Single replacements in a nanobody against an HTH marR-type domain-containing protein

The target, an HTH marR-type domain-containing protein or one domain of it: MVRPNFEPFIALADKAARALRDDMIASGHRAGFPELALSHSAVFSTLGPEGARAADMAARVGITRQSMGEVVRDLVRLGIVEMVEDPSDRRAKLVRYTGYGEKVAQAGFDHIIALEKELAAECGAADLETARKVLGRVREMLTPDPA

The starting nanobody: DVQLVESGGGLVQAGGSLRVSCAASGRTSFINAMGWFRQAPGKEREFVAAIIFIGSSTYYADSVKGRFTISRDSAKNTVYLQMNSLKPEDTAVYYCAAIEGYVLLTDHLEGQVDYWGQGTQVTVSS

Backbone model:
């Protein structure tokens, strides 16, 4: 029998999200990428294969431009991303995965698939689906319409 | 904000082929997957095919496997659905879909869709 959790929903959701991100980083270490850190998730959770400006990624994850800049510099040092000219505006730079960075990102996607199976086995598929519906409903209720 | 524009729909004879396309525009930097859904009159919208941009993994509904191929222009946020050996039951409005962030290719893909196109009609006659 699962022990009831009396934490407010916002605190529980925040702690669960942190645990999922920590697990992603740990899985990256096991897959052979030992220099991955939790802060790098700000890029891995947003960056697509066409690249993005650091400022746009910062806005999307809700951190400062300075903080995102620090993350990007670290990932450049690790050879995971590179800075290229934005073809639509030569004054701007895009952050883009390197070939090595794409392998790191792929390992993350592979882990997400594996974790979904583990969660279904541990929690029960029906309970997991209920939790997914609740989180989706919360997002719908609390997200304002786009301008 | 992201806009999806489908094109290439039309009328085709059974056994024929048709290629539909979807171009994404606007703030497309965060799109990590695109795909196609379809809706016949009086039926619920159903999944057809999807492609994850990183690694180019693809997923197809059982009803279209071997007949339909999803592909992506590697330089753009444009995807194509090549539909071969078309049957009258493929008649539907085909909707482009785009997903930002993390993507899980499963039966629950519709719930992950962030943006929908307006749809393009495909009609397959006997």
């Amino acid at each position: 029998m699962v022990r009831p959790n009396f934490e407010p929903f916002i605190a529980l959701a925040d702690k669960a999200a942190r645990a999922l991100r920590d697990d992603m980083i740990a899985s990256g270490h096991r897959a052979g990428f030992p220099e991955l850190a939790l802060s790098h998730s700000a890029v891995f959770s947003t960056l697509g294969p066409e690249g993005a400006r650091a400022a746009d990624m910062a806005a999307r994850v809700g951190i400062t431009r300075q903080s995102m800049g620090e993350v990007v510099r670290d990932l450049v040092r690790l050879g995971i991303v590179e800075m290229v000219e934005d073809p639509s505006d030569r004054r701007a730079k895009l952050v883009r995965y390197t070939g090595y960075g794409e392998k790191v990102a792929q390992a993350g996607f592979d882990h997400i698939i594996a974790l979904e199976k583990e969660l279904a086995a541990e929690c029960g598929a029906a309970d997991l689906e209920t939790a997914r519906k609740v989180l989706g409903r919360v997002r719908e209720m609390l997200t304002p319409d786009p301008a | 904000d992201v806009q999806l524009v489908e094109s290439g729909g039309g009328l085709v004879q059974a056994g024929g082929s048709l290629r539909v396309s979807c171009a994404a525009s606007g703030r497309t930097s965060f799109i990590n997957a695109m795909g196609w859904f379809r809706q016949a009159p009086g039926k619920e919208r159903e999944f057809v095919a999807a492609i994850i941009f990183i690694g180019s993994s693809t997923y197809y509904a059982d009803s279209v496997k071997g007949r339909f191929t999803i592909s992506r222009d590697s330089a753009k946020n444009t995807v194509y659905l090549q539909m071969n050996s078309l049957k009258p039951e493929d008649t539907a409005v085909y909707y482009c879909a785009a997903i930002e962030g993390y993507v899980l290719l499963t039966d629950h893909l519709e719930g992950q869709v962030d943006y929908w196109g307006q749809g393009t009609q495909v009609t397959v006659s006997s």

The site combines the target's Ser41–Thr46 helical stretch and Leu47–Ala52 loop with helical surfaces at Met24, Asp56–Arg60 and Glu102–Glu116, plus Tyr97 on a strand. Every structure and binding outcome here is computed, and none comes from measurement. Residues are numbered sequentially along each chain, not by an antibody scheme. Each candidate makes one replacement in the parent, the best nanobody so far, which at the outset has no reliable placement on the target.

1. What does T28Q, a longer polar side chain in CDR1, do? Predicted binding is weaker, and the parent stays. Neither design is placed reliably, so contacts cannot explain the difference.

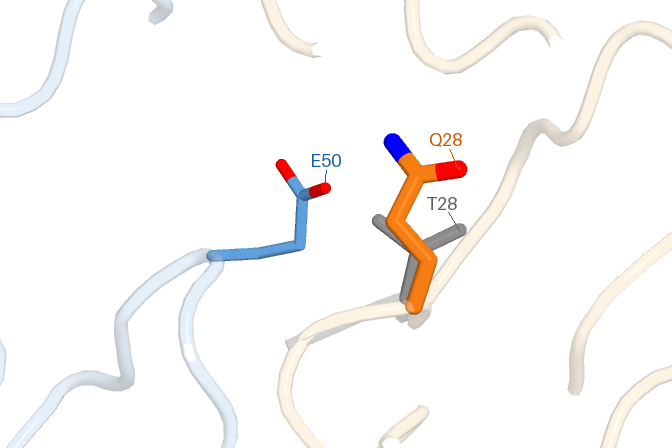
T28Q near target Glu50, with the old side chain in gray, the new one in orange and the target in blue. Throughout, dashed lines are the polar contacts of just the one model drawn; the text follows the consensus of the predictions, so the two can differ.

2. How does F30L fare, trading a CDR1 aromatic ring for a branched aliphatic group? The predicted effect is negative, so Phe30 remains. Again, neither model is certain enough to supply a structural reason.

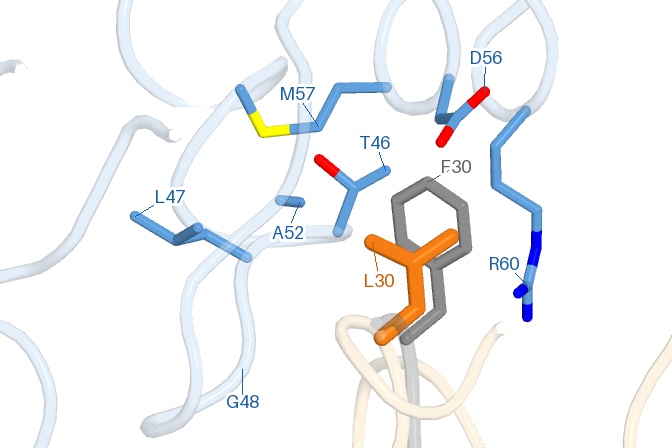
F30L among target residues including Thr46, Asp56, Met57 and Arg60.

3. Does removing one carbon from CDR2 with I54V matter? It is expected to hurt, and Ile54 is kept. With the binding arrangement still unresolved, the cause is unknown.

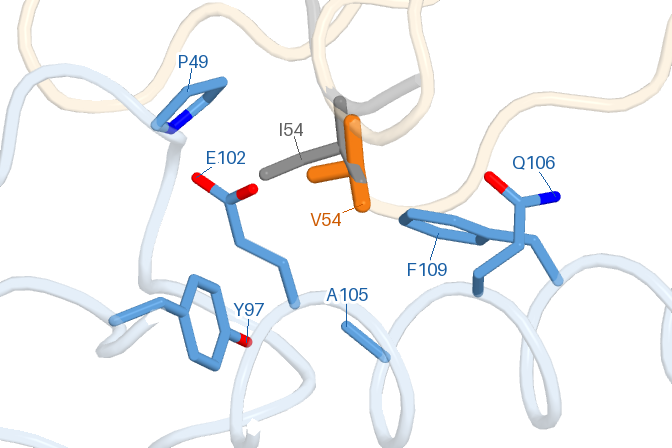
I54V with target Pro49, Tyr97, Glu102, Ala105, Gln106 and Phe109.

4. What follows when N32Q lengthens a CDR1 amide? The modelled interface improves, and this candidate becomes the parent. The nanobody now takes a defined position, with its Gln32 hydrogen-bonding to the target backbone at Thr46 and Leu47 and resting against target Phe109. The extra methylene plausibly brings the amide within reach of that backbone.

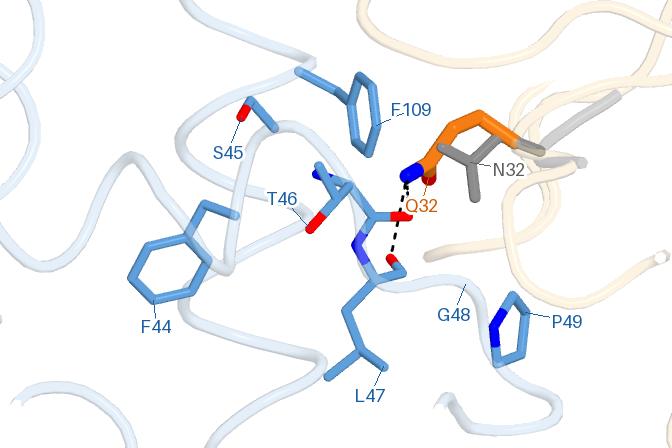
N32Q beside target Phe44 through Pro49 and Phe109.

5. What is the effect of F30R, which puts a positive charge in CDR1? Predicted binding is much weaker, and the parent stands. Its Phe30 lies against target Thr46, Ala52, Asp56, Met57 and Arg60, whereas the candidate cannot be placed reliably. Arginine may cover this patch poorly and be repelled by the target's Arg60.

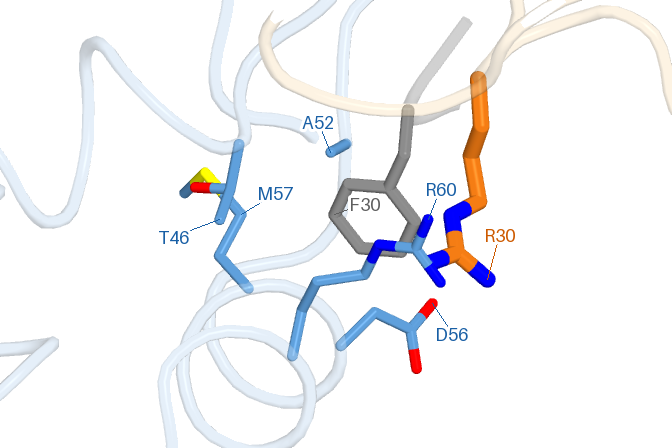
F30R with target Thr46, Ala52, Asp56, Met57 and Arg60.

6. How does CDR1 respond to the proline of I31P? The modelled interface deteriorates sharply, so Ile31 stays. The isoleucine only grazes target Gly48 and Pro49, yet with proline the binding arrangement becomes uncertain. Proline's restricted backbone and missing amide hydrogen may distort the loop.

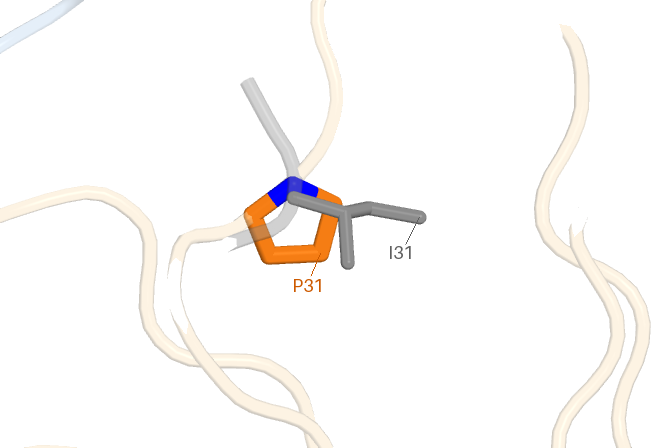
I31P, with no target residue near enough to draw.

7. And what of I31T, a small polar residue at the same position? Predicted binding is essentially unchanged, and the parent is retained. Threonine, like isoleucine, merely brushes target Gly48 and Pro49, suggesting that backbone shape matters more here than side-chain polarity.

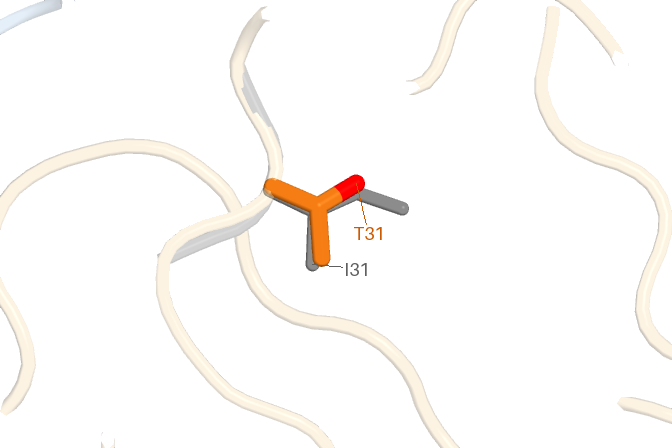
I31T, shown without target residues because none lies close enough.

8. What happens when G101Y adds a ring to CDR3? The predicted effect is strongly negative, and Gly101 is kept. The glycine makes only glancing contact with target Ser45, while the candidate has no dependable placement. There may be too little room, or the loop may need glycine's flexibility.

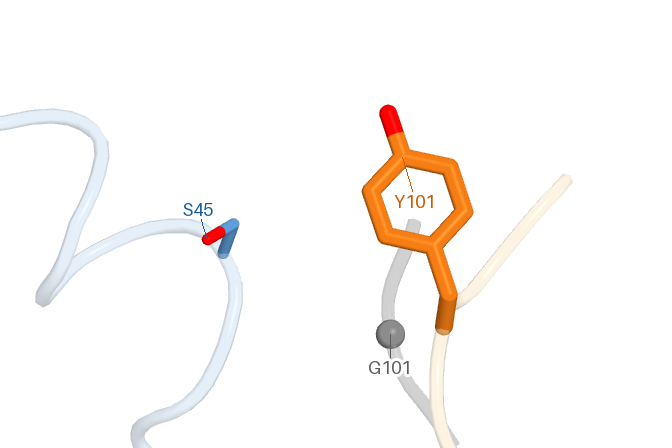
G101Y next to target Ser45.

9. How does Y102W, a larger aromatic residue in CDR3, compare? Predicted binding is stronger, and Trp102 joins Gln32 in the parent. Tyrosine contacts target Met24, Ser45 and Ile112; tryptophan keeps these and adds Phe44, Gly108 and Phe109. The broader indole appears to fill this largely nonpolar patch more fully.

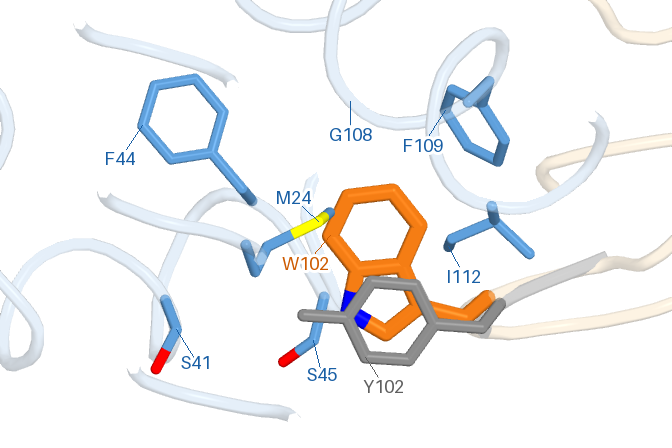
Y102W among target residues including Met24, Phe44, Ser45, Phe109 and Ile112.

10. What comes of T28S, which removes a CDR1 methyl but keeps the hydroxyl? It is computed to be highly unfavorable and is dropped. The parent's Thr28 hydrogen-bonds to target Glu50, but the serine candidate settles into no clear position. Threonine's branch may orient the hydroxyl or steady the loop.

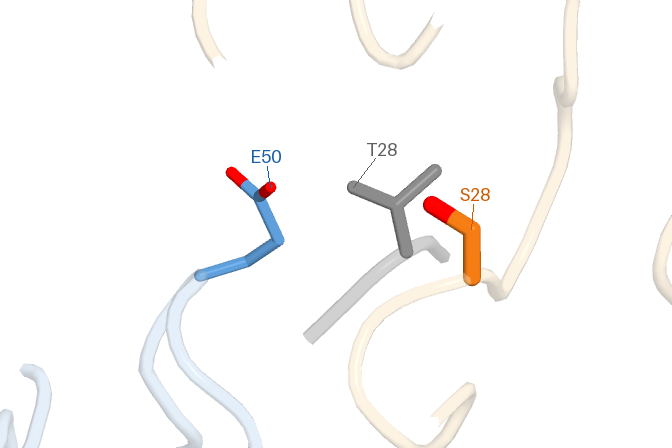
T28S beside target Glu50.

11. What does the long, charged side chain of S29R do in CDR1? It is expected to hurt considerably, so Ser29 remains. The serine shares a backbone-to-backbone hydrogen bond with target Gly48, bonds to the backbone of target Gly51 and touches target Ala52. With arginine no trustworthy arrangement emerges, perhaps because bulk keeps the two loops apart.

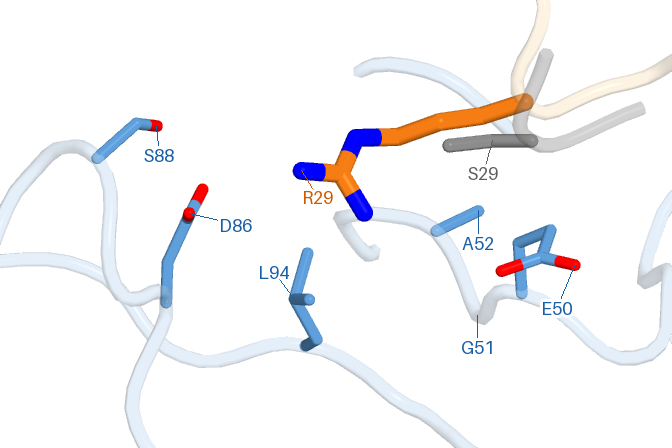
S29R with target Glu50, Gly51, Ala52, Asp86, Ser88 and Leu94.

12. What results from I52Y, which brings a phenol ring into CDR2? Predicted binding is much stronger, and the parent now carries Gln32, Tyr52 and Trp102. Isoleucine contacts only target Phe109; tyrosine also lies against target Gln106 and hydrogen-bonds to the backbone of target Ala105. A ring with a polar tip seems well suited to this helix face. Elsewhere, binder Gln32 gains a hydrogen bond to the target's Phe44 backbone, and binder Ser57 and Leu105 reach target Phe109, while binder Ile54 leaves target Pro49, Gln106 and Phe109.

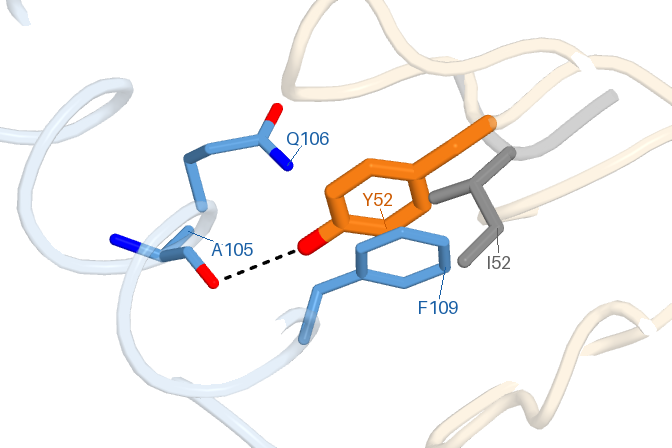
I52Y with target Ala105, Gln106 and Phe109.

13. How does W102L fare, with a smaller hydrophobic residue in CDR3? The modelled interface deteriorates greatly, and Trp102 stays. In this parent, tryptophan touches target Met24, Phe44, Ser45 and Ile112, of which leucine retains only Ser45. Hydrophobicity without reach appears insufficient.

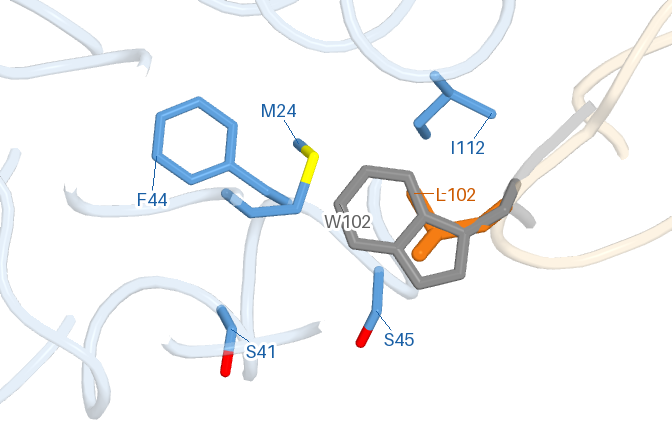
W102L with target Met24, Ser41, Phe44, Ser45 and Ile112.

14. Does the methyl that S29T adds to CDR1 make a difference? The predicted effect is negative, so serine is kept. The backbone hydrogen bond with target Gly48 survives, but contact with target Ala52 goes, although binder Ile54 regains target Pro49. Branching may disturb the close fit between the loops.

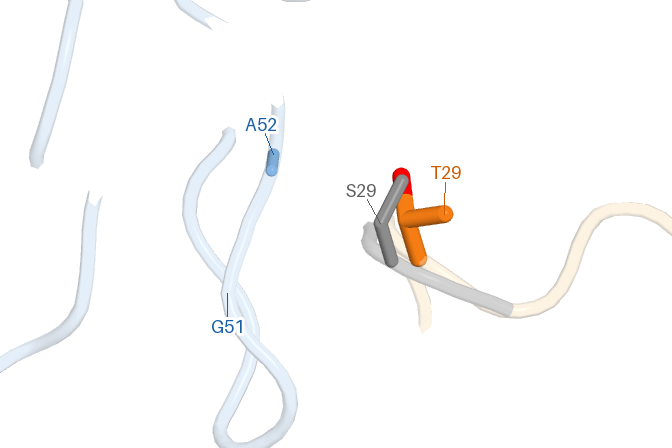
S29T beside target Gly51 and Ala52.

15. What happens when R27Y exchanges a CDR1 charge for a ring? Predicted binding is far weaker, and the parent holds. Its Arg27 has no consistent target partner, whereas tyrosine touches and hydrogen-bonds to target Asp56. However, binder Tyr52 loses its bond to the target's Ala105 backbone and its contact with target Gln106, a cost that may outweigh the local gain.

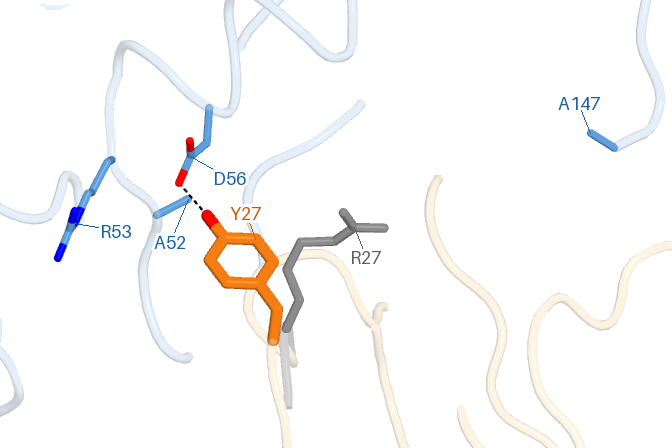
R27Y with target Ala52, Arg53, Asp56 and Ala147.

16. How does S29Y, an aromatic replacement in CDR1, turn out? It is computed to be very unfavorable and is not carried forward. Tyrosine keeps the contact with target Ala52 and adds packing and a hydrogen bond with target Asp56, but the backbone bond with target Gly48 disappears. As with arginine and threonine, the extra size probably disrupts the fit.

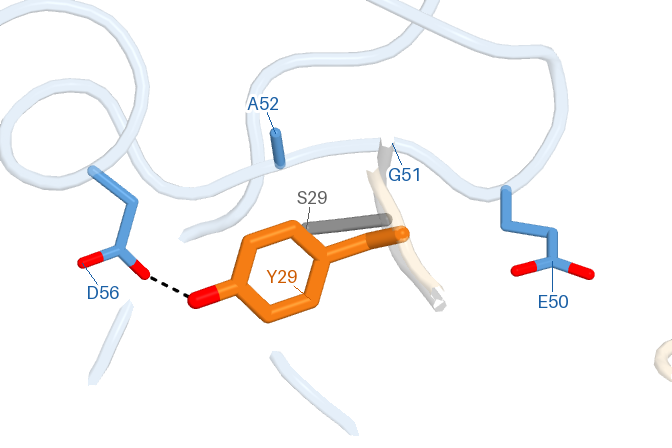
S29Y with target Glu50, Gly51, Ala52 and Asp56.

17. What does F30Q, a neutral amide in place of a CDR1 ring, do? The predicted effect is strongly negative, and Phe30 stays. The ring covers target Thr46, Asp56, Met57 and Arg60, while the glutamine candidate lacks a reliable position. Together with leucine and arginine, this suggests a need for a broad, flat, nonpolar surface.

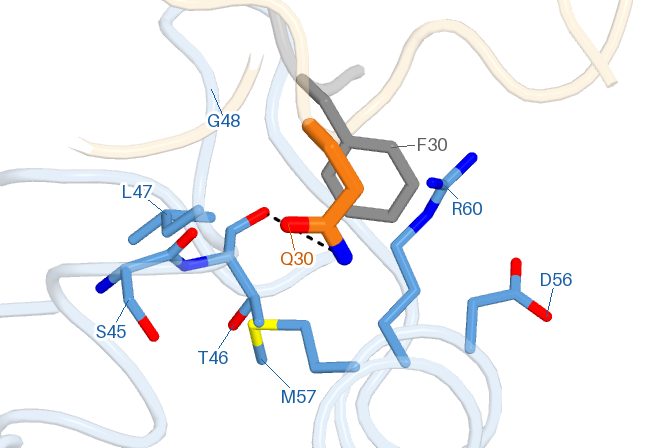
F30Q among target residues including Thr46, Asp56, Met57 and Arg60.

The best design combines N32Q, I52Y and Y102W. Its predicted binding is much stronger than that of the starting nanobody, though the interface is modelled with only moderate confidence.

Its sequence: DVQLVESGGGLVQAGGSLRVSCAASGRTSFIQAMGWFRQAPGKEREFVAAIYFIGSSTYYADSVKGRFTISRDSAKNTVYLQMNSLKPEDTAVYYCAAIEGWVLLTDHLEGQVDYWGQGTQVTVSS

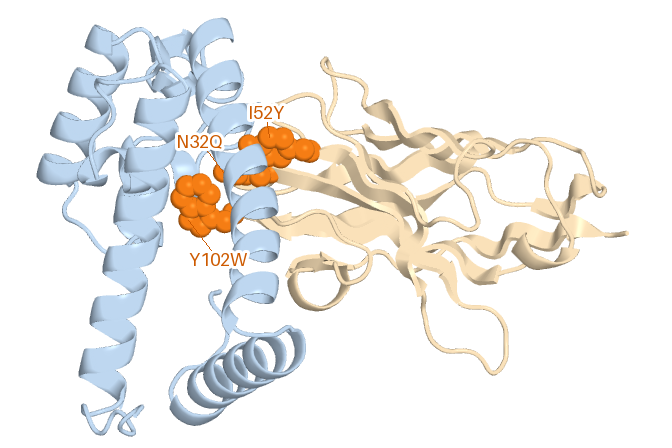
The whole final complex, with the target in pale blue, the binder in pale orange and the side chains changed from the start as orange spheres.

Against this target, the predictions favor three aromatic binder residues: Phe30 on the target patch around Thr46 and Met57, Tyr52 on target Gln106 and Phe109 with a hydrogen bond to the Ala105 backbone, and Trp102 spanning target Met24, Phe44 and Ile112. They also favor closely sized polar residues in CDR1: Thr28 for target Glu50, a small Ser29 beside target Gly48, and Gln32 reaching the target backbone at Phe44 and Leu47.

Further modelled contacts, at positions never varied, include a salt bridge from binder Glu100 to target Arg60, hydrogen bonds from binder Ser56 and Ser57 to target Gln106, and nonpolar packing of binder Val103–Leu105 along target Phe109–Glu116.

In the binder, the predictions disfavor bulk at 29 or 101, proline at 31, tyrosine at 27, valine at 54, serine or glutamine at 28, and loss of the rings at 30 or 102. A new hydrogen bond to target Asp56 is not expected to help when an existing bond to the target's backbone is lost along the way.